Mutational analysis of a minibinder against UPF0102 protein CMC96_13370

The target is the Bacteroidota UPF0102 protein CMC96_13370.

Target sequence: MAQHNDIGKKGEAIALTFLREKGYHVRETNWIYRKAELDLVAEYENQLVVVEVKTRTSREFESPKEAVTIKKQKHIVRAADAYIQEFDIDMECRFDIVSVLLEANNVEIEHIEDAFYPML

Starting binder sequence: MKRQILVINLKNETMKKESLLRLVAAIRKVLGIDGDLTVIVVIGKPDDPTKTYFLFDENGELTESYEQ

All structures and binding effects described here are computed, not measured.

1. L10Y with E13K is predicted to be strongly detrimental to binding relative to the starting design. In the binder's first strand, L10 rests against target F18 and I109, and E13 forms a salt bridge with target K22. Y10 only grazes F18, and K13 makes no stable contact. Poorer hydrophobic packing and the charge reversal may both contribute. The starting sequence remains the working design.

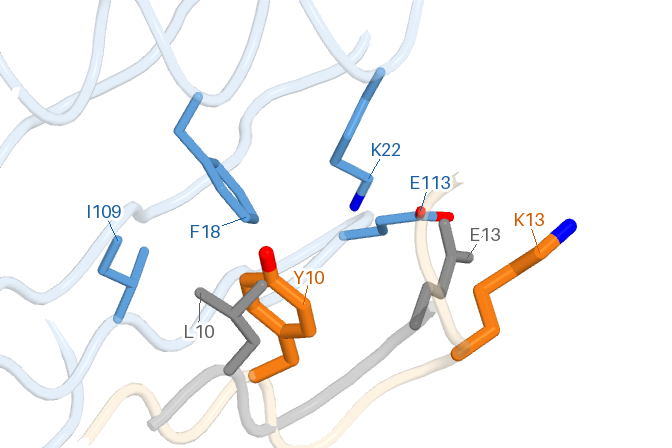
Binder mutations L10Y and E13K, with old side chains in gray, new ones in orange, and target F18, K22, I109 and E113 in blue. These views use one predicted model apiece and draw its polar contacts as dashes; the description keeps to bonds found in a majority of the models.

2. For the K11R, R22A variant, predicted binding is essentially unchanged. On the strand, R11 reproduces the lysine's contacts, including a salt bridge to target E108. In the binder's first helix, A22 still touches target E21 but loses the arginine's salt bridge, which therefore appears dispensable here. Neither mutation is kept.

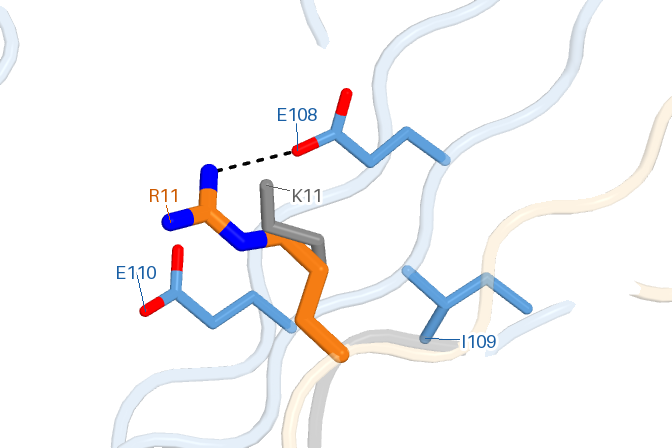
Binder K11R beside target E108, I109 and E110.

3. The computed outcome of S19E with V30I is improved engagement of the target. On the binder helix, I30 keeps the valine's contacts with target K10 and I14 and also reaches A13, while E19 gives up the serine's hydrogen bond to target E21. Fuller packing by the larger side chain at position 30 is a plausible cause, although the two effects are not separated. Both mutations enter the working design.

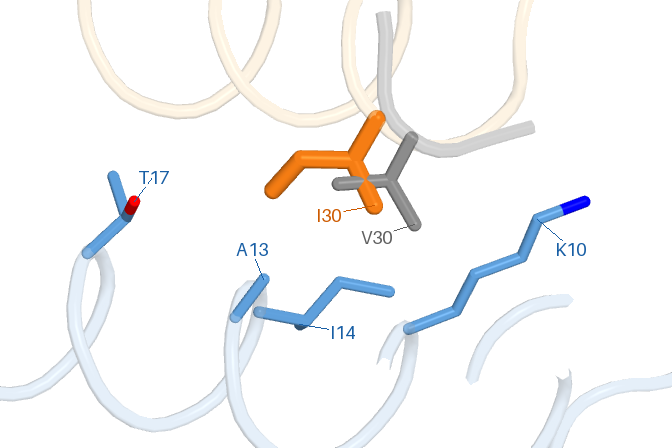
Binder V30I with target K10, A13, I14 and T17.

4. L10F with I27L is expected to be highly detrimental relative to the working design. Binder F10 still meets target F18 and I109, and L27 still meets target I14. However, binder M15, A26 and I30 lose contact with target E21, T17 and K10, respectively. The new side chains are hydrophobic like the old, so their shapes may be disturbing how the helix sits. Both are discarded.

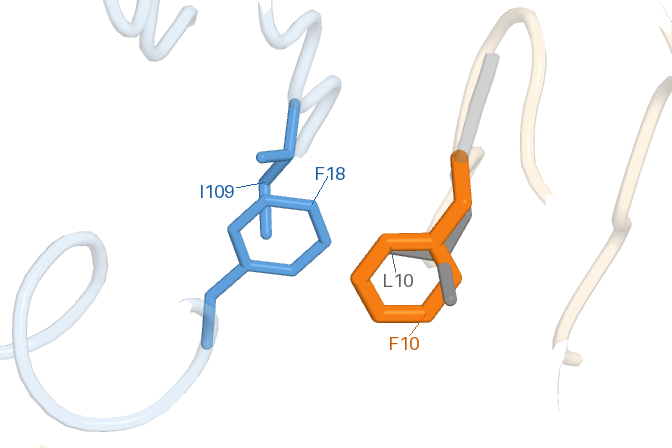
Binder L10F with target F18 and I109.

5. For the N9H, E13D variant, modelled binding stays about the same. Binder H9 preserves the backbone hydrogen bonds to target V107 and I109 and adds a hydrogen bond to N106. Binder D13, though shorter than glutamate, retains the contact with target F18 and the salt bridge to K22. The working design is unchanged.

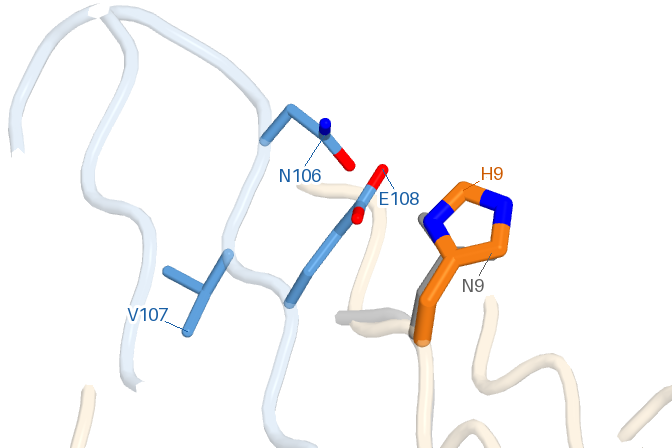
Binder N9H alongside target N106, V107 and E108.

6. The predicted result of I5Y with L23Y is weaker engagement. Binder position 5 only brushes target N105 with either side chain. On the helix, L23 lies against target T17 and F18; Y23 also reaches E21 and I109 and hydrogen bonds to the I14 backbone, while binder M15 loses contact with E21. The added contacts bring no net benefit, possibly because the ring crowds the site. The pair is dropped.

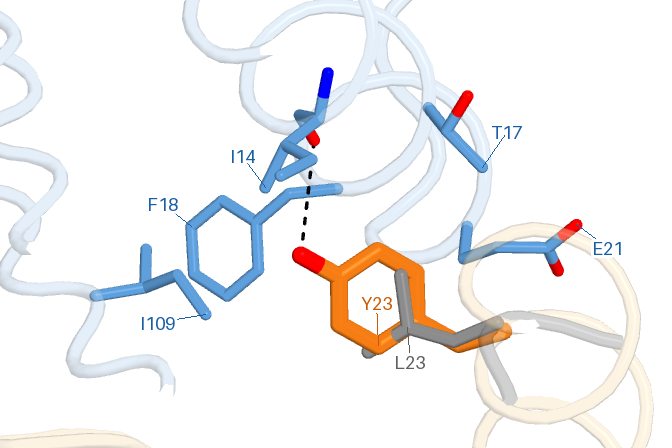
Binder L23Y among target I14, T17, F18, E21 and I109.

7. K17E with D36P is predicted to be beneficial relative to the working design. Neither binder position, 17 in the helix or 36 in a loop, contacts the target consistently before or after, so the contacts do not explain the gain. An effect on the binder's own conformation is possible. Both mutations are carried forward.

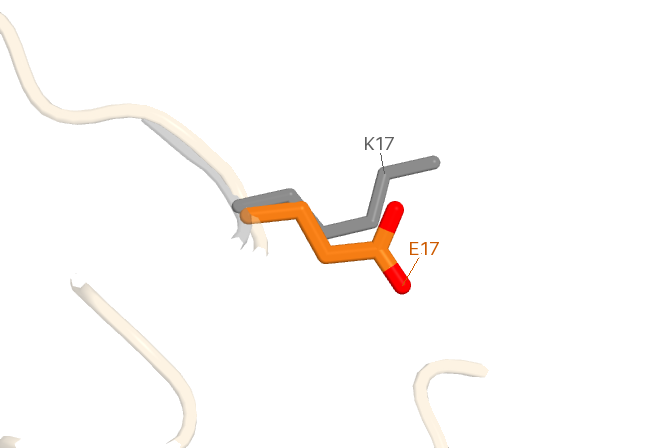
Binder K17E, with no target residue near enough to be drawn.

8. For the E13W, L31N variant, computed binding deteriorates sharply and the binder shifts on the target. W13 still lies against target F18 and K22 but cannot form the salt bridge. Binder L31 only skims target K10, I14, L102 and V107, and N31 is similarly peripheral. The lost charge pair, or a polar amide near this largely nonpolar patch, could be responsible. Neither mutation is retained.

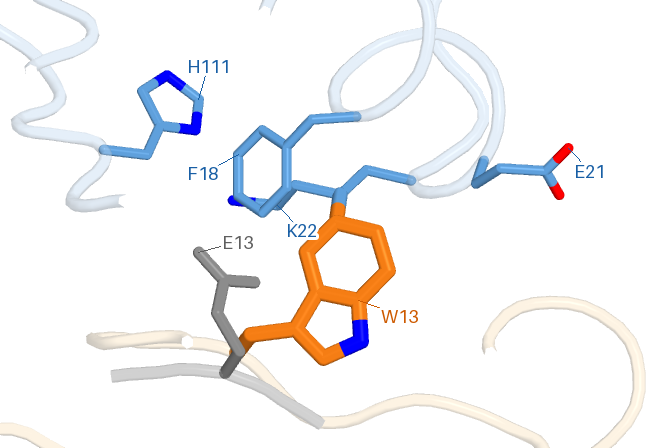
Binder E13W with target F18, E21, K22 and H111.

9. The modelled outcome of E19S with P36S is a loss in binding. Restoring binder S19 recovers hydrogen bonding to target E21, while position 36 remains without steady target contact. The contacts do not account for the decline, which may reflect the loss of proline's constraint on the loop. The working design keeps E19 and P36.

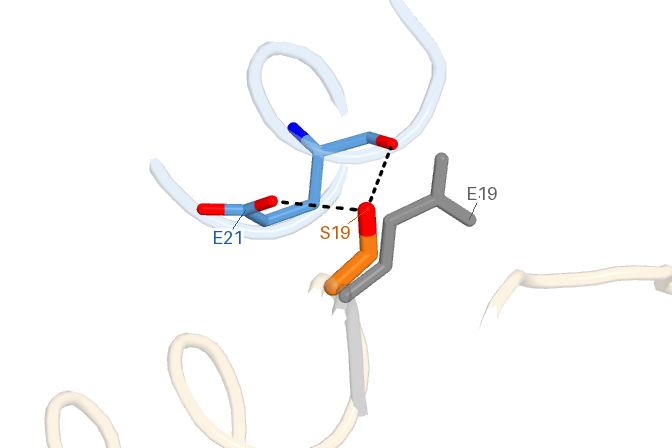
Binder E19S next to target E21.

10. V7N with E19S is expected to benefit binding relative to the working design. Binder N7 keeps the backbone hydrogen bonds to target N105 and V107 and adds a contact with N106, a polar neighbor that may suit an amide. S19 again hydrogen bonds to target E21. Because E19S also occurs in variant 9, the opposite outcomes point to the accompanying mutations, favoring N7, P36 or both. V7N and E19S are adopted.

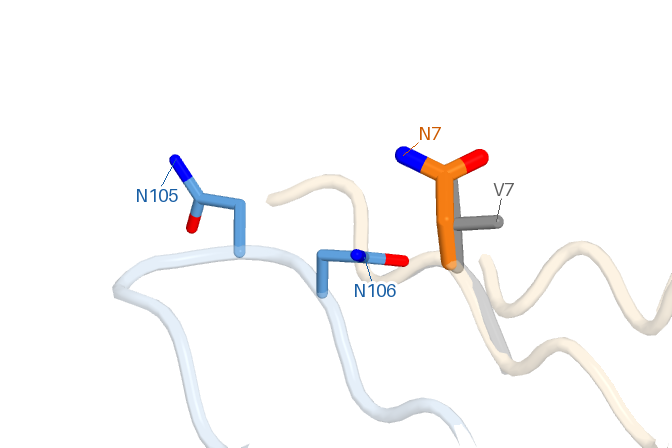
Binder V7N with target N105 and N106.

11. For the M15S, S19A variant, predicted binding falls steeply. In the loop between strand and helix, binder M15 spans target F18 and E21, whereas S15 has no lasting contact. A19 touches E21 but cannot supply the serine's hydrogen bond. The binder shifts, and its L6 and N7 lose their contacts with target N105. Either mutation may have removed an anchor, and both are rejected.

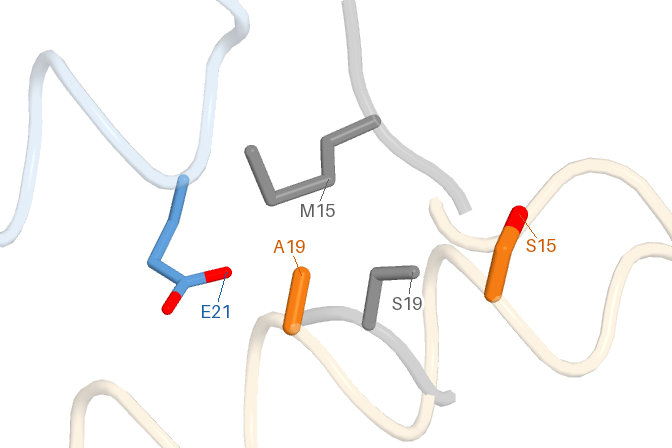
Binder M15S and S19A with target E21, the old binder superimposed on the new pose.

12. The computed effect of N9Y with K11H is little or no change. Binder Y9 adds contact with target N106. H11 replaces the lysine's salt bridges to target E108 and E110 with a hydrogen bond to E108. Backbone pairing with target V107 and I109 persists, which may explain why these positions accept varied side chains. The working design stays as it is.

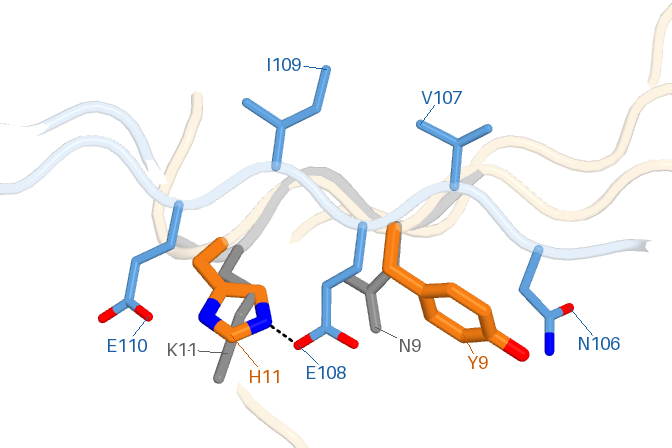
Binder K11H and N9Y along target N106, V107, E108, I109 and E110.

13. L23M with L31W is predicted to be detrimental relative to the working design. M23 keeps the contacts with target T17 and F18 and adds E21, and W31 settles against target L102 and V107. Binder L10, however, loses its contact with F18. The new packing may come at the expense of a better existing fit, and the pair is not kept.

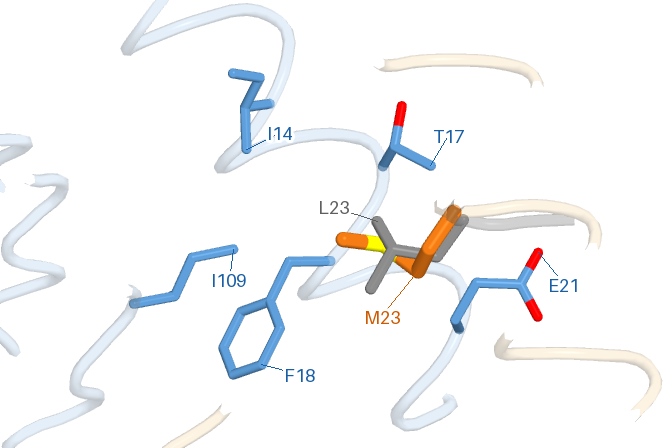
Binder L23M with target I14, T17, F18, E21 and I109.

14. For the I5P, A26F variant, modelled binding deteriorates greatly. Binder A26 touches only target T17, while the much larger F26 also meets A13 and I14. P5 loses the isoleucine's marginal contact with target N105. The pose shifts, and binder N7 loses its backbone hydrogen bond to N105. Proline may distort the strand, or the ring may displace the helix. Both are discarded.

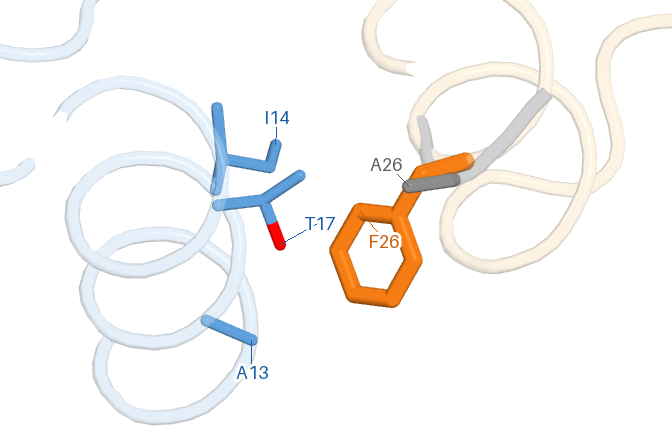
Binder A26F with target A13, I14 and T17.

15. The predicted outcome of E13N with M15N is a large loss of engagement. Binder E13 and M15 together cover target F18, E21 and K22, but neither asparagine holds a stable contact, and the binder adopts a different pose. Short, neutral amides probably replace neither the charge pair nor the nonpolar packing. The working design is retained.

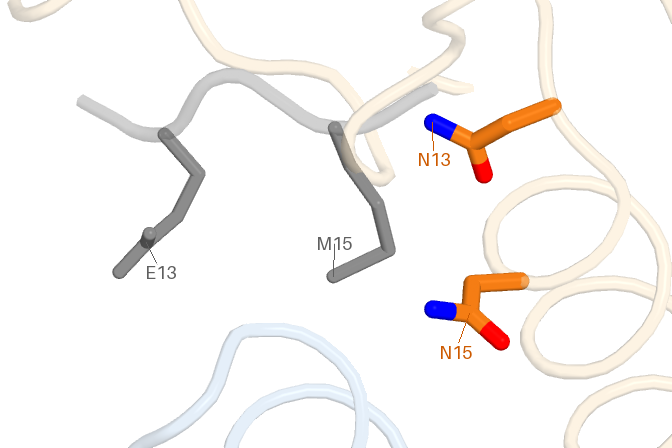
Binder E13N and M15N, the old binder superimposed on the new pose, with no target residue near enough to be drawn.

16. I8E with E13D is expected to be strongly detrimental relative to the working design. Binder I8 makes only glancing contact with target V107, and E8 has no steady partner. The pose shifts, D13 holds neither target F18 nor K22, and binder N7 separates from target N105 and N106. Since E13D is tolerated in variant 5, I8E is the likelier cause, perhaps because a charge disrupts the binder's own packing. Neither mutation is kept.

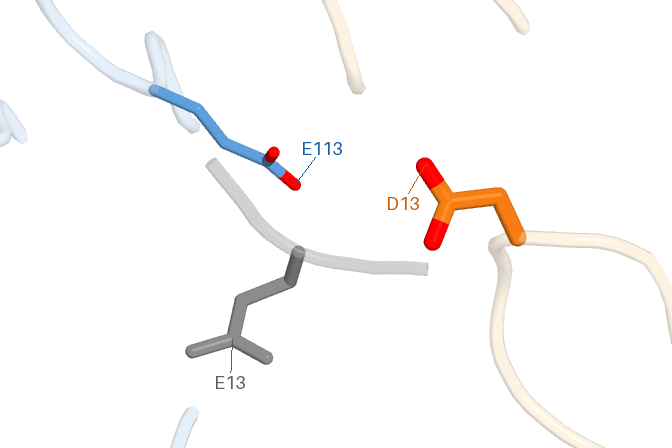
Binder E13D with target E113, the old binder superimposed on the new pose.

The best design carries V7N, K17E, V30I and D36P. It is predicted to bind far better than the starting design, and its interface is modelled with confidence.

Final binder sequence: MKRQILNINLKNETMKEESLLRLVAAIRKILGIDGPLTVIVVIGKPDDPTKTYFLFDENGELTESYEQ

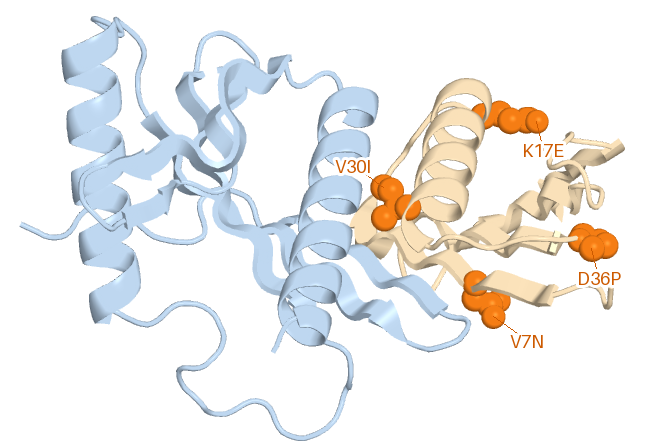
The final complex, with the target in pale blue, the binder in pale orange, and side chains that differ from the start as orange spheres.

The predictions favor a binder that pairs a strand with target N105 to I109 and lays a helix along the target helix from K10 to K22. Binder positions 7, 9 and 11 supply the backbone hydrogen bonds. The best design has asparagine at 7, while 9 and 11 tolerate several side chains. Around target F18, the preferred binder residues are leucines at 10 and 23, methionine at 15, and an acidic residue at 13 to pair with target K22. On the binder helix, a small A26 and branched I27 and I30 fit against target K10, A13, I14 and T17. Binder S19 and R22 offer polar contacts to target E21, though neither appears essential. Away from the interface, binder E17 and P36 are favored as a pair.

The changes to avoid, each seen only alongside a second mutation, are aromatic rings at binder positions 10, 23 and 26, methionine at 23, loss of the acid at 13, short polar residues at 15, glutamate at 8, and the tested replacements of I5, I27, L31 and P36. Extra contacts alone do not ensure better predicted binding, particularly when they disturb the packing around target F18 or the strand pairing.